Student: The target is DBL-1 from Caenorhabditis elegans: RKNRKKGRKHHNTEAESNLCRRTDFYVDFDDLNWQDWIMAPKGYDAYQCQGSCPNPMPAQLNATNHAIIQSLLHSLRPDEVPPPCCVPTETSPLSILYMDVDKVIVIREYADMRVESCGCR

The starting design is a 91-residue minibinder: GFEMEINLEKETLTISDGEHSVTLPKSREELEEILKELLDIVESTAYSGDKEARERFERLVYRILEENEEEVKKQSEGMLRLLEELKKRFQ

Here is the predicted structure of the unmutated complex.
């Protein structure tokens, strides 16, 4: 059994833990210097996609046929064809309450602000 | 979905769906209470997710439109239709 966490399992090797996956990524609007005009939220869980898209392509990554073919060609010609990318496959919106340049307070929903799932594309 | 704009200086509240809109006179005190509700709704997304926050926002929109139905009817048949749809959904 591996190690550092109680109750985790079996797991899986480090190569499997490096597969394309969603990981934590918090956005703090203060870091962007947007805090003067964004009234809420102060930040949010945006998430991000990290990890590899290997050959053979694991079924859990639900890769497109294009990505499967690209992965195969990468294994044959690594200097000519890059592997597929780990990218968002589903996103969701975030509502933001802000003050515009005319000092009007606006609530608006912004699409594609949060990653819900990742995949190889 | 709905957009909402609060103008404290002009004392107006505008509700829009991107195609139709209404602008309602509101006292500064009323606007500040609506703003408090909006702040609470938006901050709650950290705990409940976008679906619950959207429903809370739509209920707030419904409440305001219903309380001002005569003015909504005067300004926009499109928004009045949206109010009738919200009535069906929230009844």
């Amino acid at each position: 059994r591996k190690n550092r966490k109680k109750g985790r399992k079996h797991h899986n090797t480090e190569a499997e833990s490096n597969l394309c996956r969603r990981t934590d990524f918090y956005v703090d609007f203060d870091d962007l210097n947007w805090q003067d005009w964004i009234m809420a939220p102060k930040g949010y869980d945006a998430y991000q996609c990290q990890g590899s898209c290997p050959n053979p392509m694991p079924a859990q990554l639900n890769a497109t046929n294009h990505a499967i073919i690209q992965s195969l060609l990468h294994s044959l010609r690594p200097d000519e064809v890059p592997p597929p990318c780990c990218v968002p496959t589903e996103t969701s919106p975030l509502s933001i309450l802000y003050m515009d340049v005319d000092k009007v307070i606006v609530i608006r929903e912004y699409a594609d602000m949060r990653v819900e799932s990742c995949g190889c594309r | 979905g709905f957009e909402m704009e609060i103008n404290l200086e002009k004392e107006t509240l505008t509700i829009s769906d991107g195609e139709h809109s209404v602008t309602l006179p509101k006292s500064r005190e009323e606007l500040e209470e609506i703003l408090k509700e909006l702040l609470d709704i938006v901050e709650s997304t950290a705990y409940s997710g976008d679906k619950e926050a959207r429903e809370r926002f739509e209920r707030l929109v419904y409440r305001i439109l219903e309380e001002n139905e005569e003015e909504v009817k005067k300004q926009s048949e499109g928004m009045l239709r949206l109010l009738e749809e919200l009535k069906k959904r929230f009844q």

How does it sit?

Tutor: Its first strand pairs with the target's backbone at I105 and I107. Its first helix covers target M39, A40, P41 and L97, and salt bridges reach target R108, E109 and R114. All structures and binding effects here are computed estimates that await experimental confirmation.

Student: The first round changes E to D at position 43, which rests on target A40 and P41, and R to T at position 54, which pairs with target E109. What is the impact?

Tutor: Predicted binding decreases slightly. Both shorter side chains hardly reach their former partners, which may explain it. The start remains our baseline.

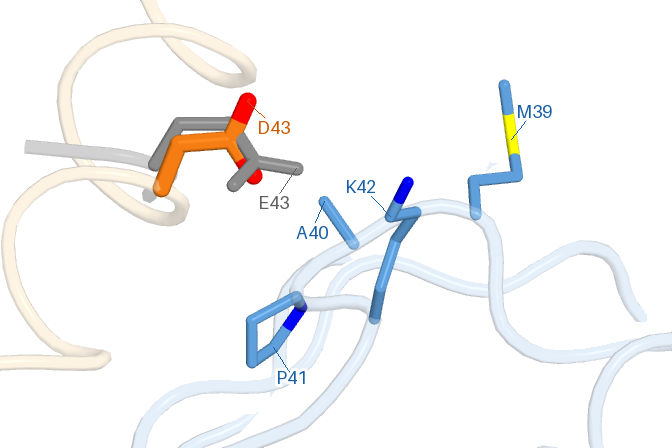
E to D at position 43 near target A40 and P41, with the old side chain gray, the new orange and target residues blue. Only one of the repeated predictions is pictured each time, with dashes for its possible hydrogen bonds; only those that persist from model to model count as bonds in the text.

Student: Should we avoid M to L at position 4, backbone-paired with target I107, plus L to I at position 35, touching target M39, L97 and I105?

Tutor: Not necessarily; the prediction is neutral. Binder L4 adds packing on target I107, while binder I35 keeps only target I105, perhaps an even trade. Neither is kept.

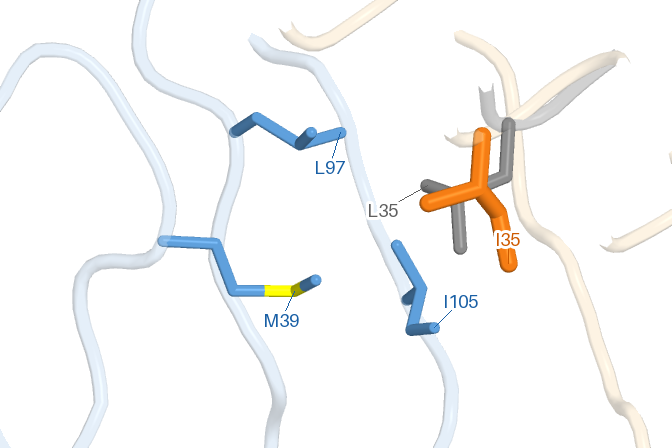
L to I at position 35, with target M39, L97 and I105.

Student: Predict the consequence of E to R at position 5, against target V104 and V106, with V to Q at position 42, against target A40, P41 and I107.

Tutor: Stronger engagement is expected, and both join the baseline. Arginine retains the packing and adds a salt bridge to target D100. Glutamine trades target P41 for S95, hydrogen bonding to its backbone. Either polar link could contribute.

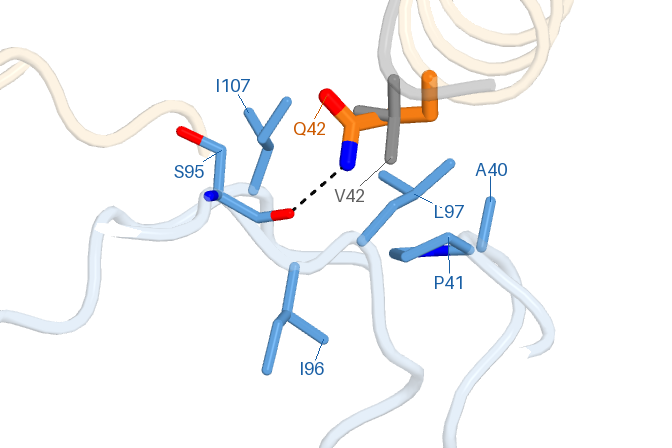
V to Q at position 42, with target A40, P41, S95 and I107.

Student: Rate I to V at position 6, backbone-paired with target I105, plus L to Y at position 38, on target L97 and I107.

Tutor: Negative for predicted affinity. Valine keeps the pairing and tyrosine hydrogen bonds to target S95, but binder E3 loses its salt bridge and binder Q42 leaves target I107. The ring may crowd its neighbours.

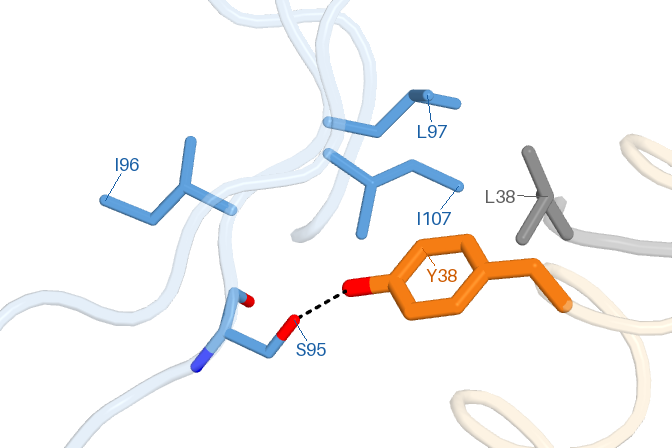
L to Y at position 38, with target S95, L97 and I107.

Student: Binder R5 pairs with target D100, and binder Q42 bonds to target S95. Does R to V at position 5 with Q to S at position 42 weaken or strengthen association?

Tutor: It weakens the modelled association. Valine touches only target V106 and serine only target A40, so both seem too short to maintain the old contacts.

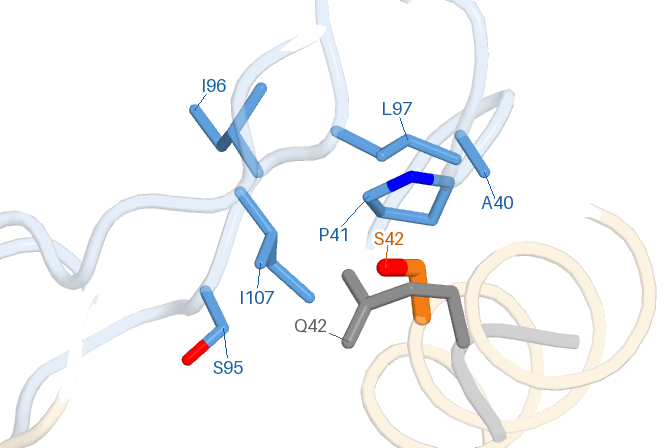
Q to S at position 42, with target A40, S95 and I107.

Student: Would binding be better or worse after L to P at position 39, on target L97, and Q to Y at position 42, bonded to target S95?

Tutor: Worse, by prediction. Both retain their packing, but the hydrogen bond disappears, and proline probably strains the helix.

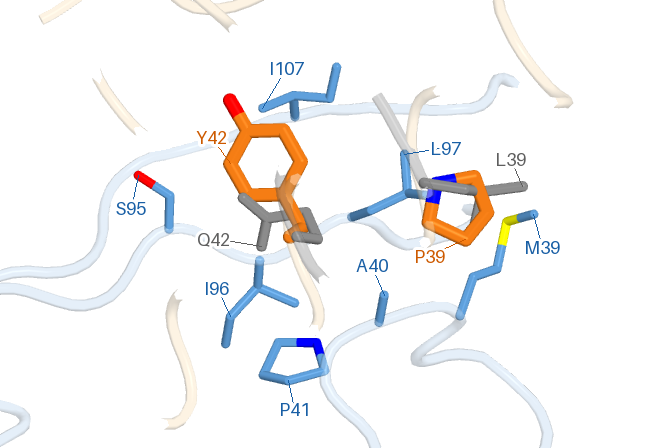
Q to Y at position 42 and L to P at position 39, with target A40, S95 and L97.

Student: From those same contacts, what is the impact of L to I at position 39 and Q to V at position 42?

Tutor: Computed binding is about unchanged, so the baseline stays. Isoleucine adds target A40 and valine regains target P41, possibly offsetting the lost hydrogen bond.

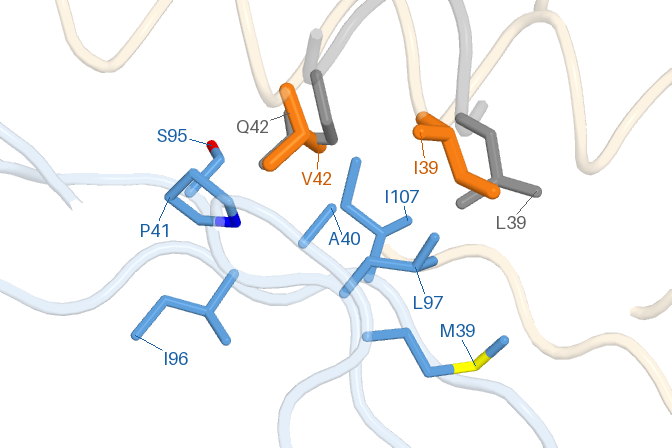
Q to V at position 42 and L to I at position 39, with target A40, P41 and L97.

Student: Should we avoid E to Y at position 3 and R to M at position 5, which form salt bridges with target R108 and D100 respectively?

Tutor: Not necessarily; they are predicted to be neutral. Both bridges go, but tyrosine lies against target R108 and methionine against target V104 and V106. Packing may suffice here.

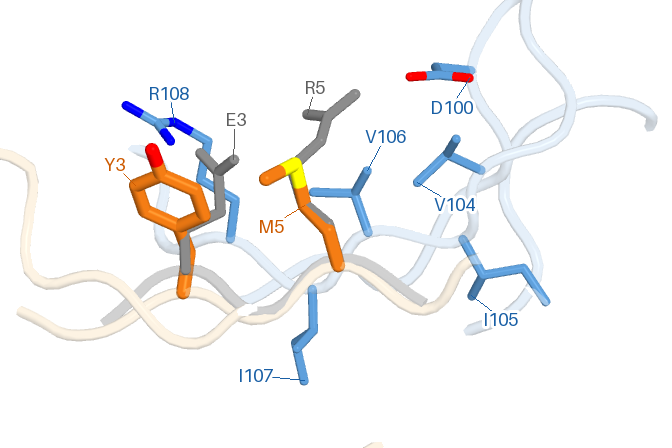
R to M at position 5 and E to Y at position 3, with target D100, V106 and R108.

Student: What follows from E to W at position 3, paired with target R108, and L to V at position 35, on target M39, L97 and I105?

Tutor: Little change in expected engagement. Tryptophan leans on target R108 and valine only on target I105. New contacts between binder Y47 and target Y26 might compensate.

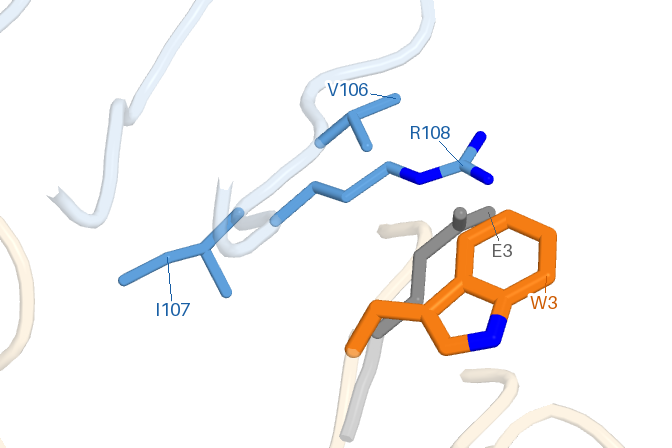
E to W at position 3, with target V106, I107 and R108.

Student: Rate R to M at position 5, paired with target D100, alongside F to N at position 57, which meets target I107 from the second helix.

Tutor: Roughly null for predicted affinity. Methionine keeps the packing without the bridge, and asparagine only grazes the target, suggesting that neither lost contact is essential.

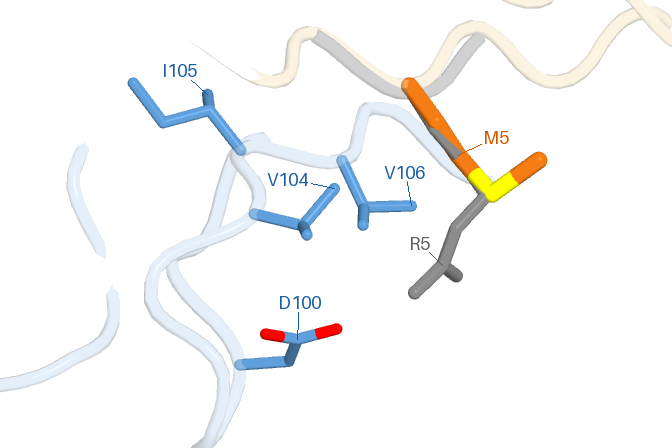
R to M at position 5, with target D100, V104 and V106.

Student: Does R to L at position 5, paired with target D100, plus L to Y at position 39, on target L97, weaken or strengthen association?

Tutor: It probably weakens it, though the prediction is uncertain. Leucine cannot form the bridge, and tyrosine spreads onto target M39 and A40. These contacts offer no clear explanation.

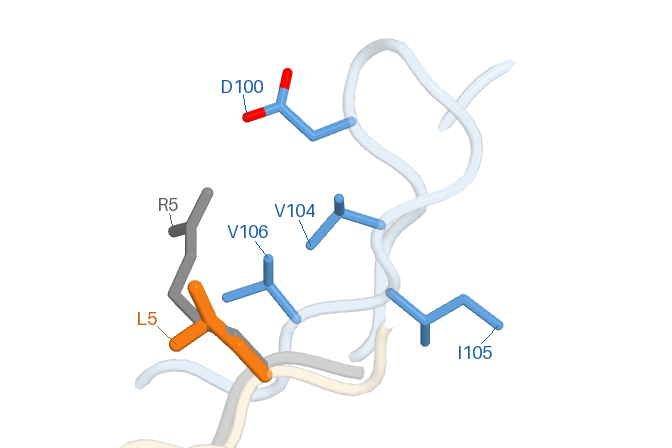
R to L at position 5, with target D100, V104 and V106.

Student: Better or worse after R to Y at position 5 and Q to L at position 42, the partners of target D100 and S95?

Tutor: Neither; modelled binding is similar. Tyrosine hydrogen bonds to target R108, and leucine nestles against target A40, S95 and L97, plausibly replacing what is lost.

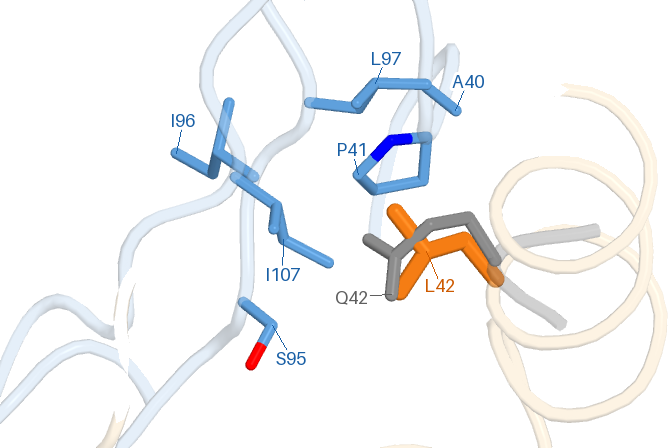
Q to L at position 42, with target A40, S95 and L97.

Student: What is the impact of F to I at position 2, which skims target I107, and M to L at position 4, paired with that residue's backbone?

Tutor: Predicted binding increases, and both mutations enter the baseline. Isoleucine remains peripheral, while leucine adds side-chain packing on target I107. That hydrophobic fit may help, though neither mutation appears alone.

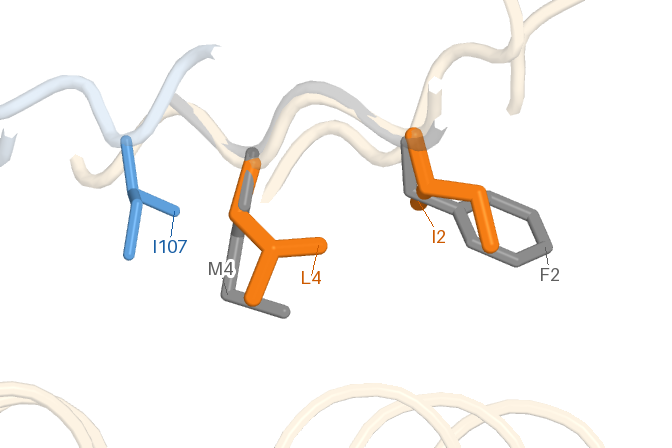
M to L at position 4 and F to I at position 2, with target I107.

Student: Should we avoid L to V at position 39, on target L97, with G to P at position 49, a loop site without lasting target contact?

Tutor: Yes, computed binding drops. Valine still meets target L97 and proline gains no partner, so their contacts don't explain it. Proline might restrict the loop unfavorably.

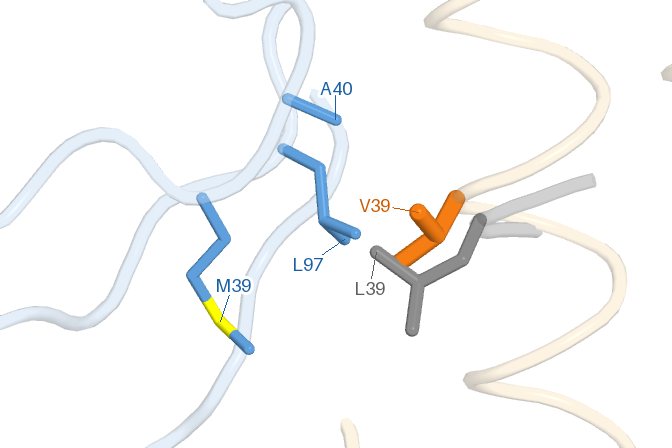
L to V at position 39, with target M39, A40 and L97.

Student: Predict the consequence of L to M at position 4, on target I107, and D to E at position 50, paired with target R114.

Tutor: Weaker engagement is expected. Both keep those contacts and glutamate adds target P41 and L94, but the binder shifts, and its L35 leaves target M39 and L97. The rearrangement may cost more than it gains.

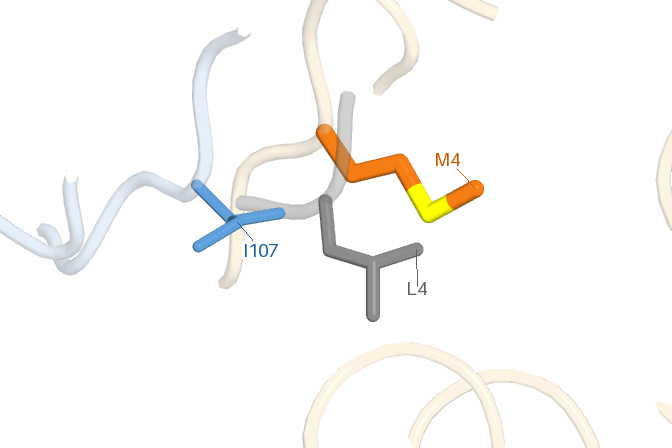
L to M at position 4, with target I107.

Student: Rate R to Y at position 5, paired with target D100, plus L to I at position 38, on target L97 and I107.

Tutor: Negative for modelled affinity. Tyrosine swaps the bridge for a hydrogen bond to target R108, and isoleucine keeps both partners. Since this tyrosine is tolerated in an earlier pair, isoleucine's branching may suit the helix poorly.

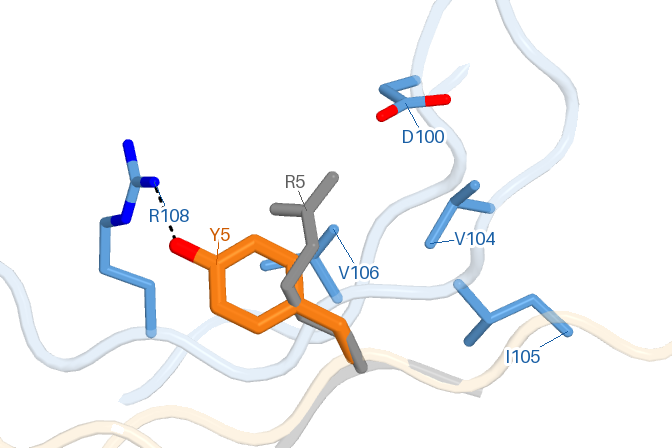
R to Y at position 5, with target D100, V106 and R108.

Student: Does L to V at position 35, on target M39, L97 and I105, with A to P at position 46, a loop site lacking a stable partner, weaken or strengthen association?

Tutor: It strengthens the predicted association, and both are kept. Valine retains only target I105, but proline packs against target P41 and L94 and pairs with the backbone of S95. Binder Y47 also gains target D45, L94 and R114. Proline may hold the loop in a fitting shape, although its effect isn't isolated.

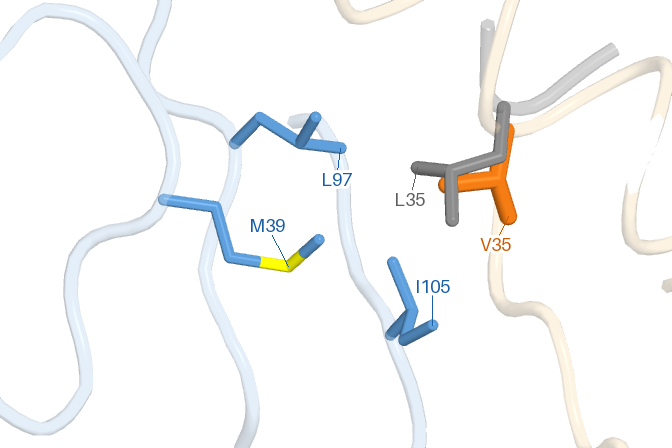
L to V at position 35, with target M39, L97 and I105.

Student: Better or worse after E to M at position 3, paired with target R108, and S to I at position 48, hydrogen bonded to target S95 and E109?

Tutor: Far worse, by prediction. No reliable bound arrangement emerges, so new contacts can't be described. Position 3 tolerates other replacements, which casts suspicion on exchanging the small, polar serine for a bulkier, nonpolar residue.

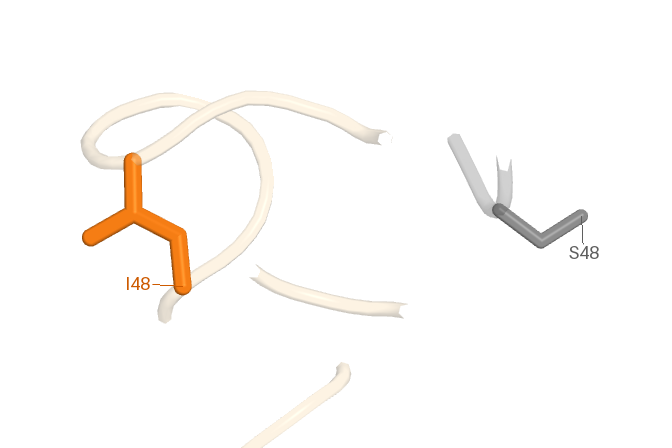
S to I at position 48, with the old binder laid onto the new pose and no target residue close enough to draw.

Student: Which design is best overall?

Tutor: The baseline carrying I2, L4, R5, V35, Q42 and P46, predicted to bind far better than the start, with a confidently modelled interface: GIELRINLEKETLTISDGEHSVTLPKSREELEEIVKELLDIQESTPYSGDKEARERFERLVYRILEENEEEVKKQSEGMLRLLEELKKRFQ

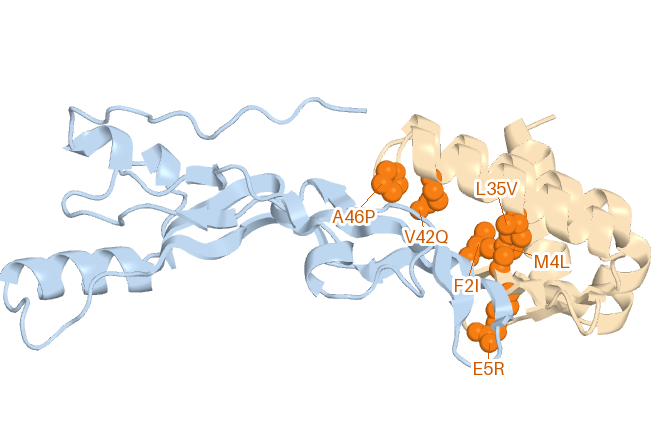
The final complex, with the target pale blue, the binder pale orange and side chains differing from the start as orange spheres.

Student: What does this target want from a binder?

Tutor: The predictions favor a strand paired with target I105 and I107 through binder I6 and L4. Position 5 suits a long side chain across target V104 and V106; arginine also reaches target D100, though methionine does about as well.

In the helix, they favor binder L38 and L39 against target L97, and a medium-sized residue at position 42, with glutamine bonding to target S95. Position 35 can be as small as valine. In the loop, they favor binder P46 and Y47 around target L94, and a small hydrogen-bonding residue at position 48. Binder R54 supplies a positive partner for target E109.

The warnings are tentative because the mutations come in pairs, but the predictions argue against proline at positions 39 and 49, tyrosine or isoleucine at 38, serine or tyrosine at 42, glutamate at 50 and, especially, isoleucine at 48.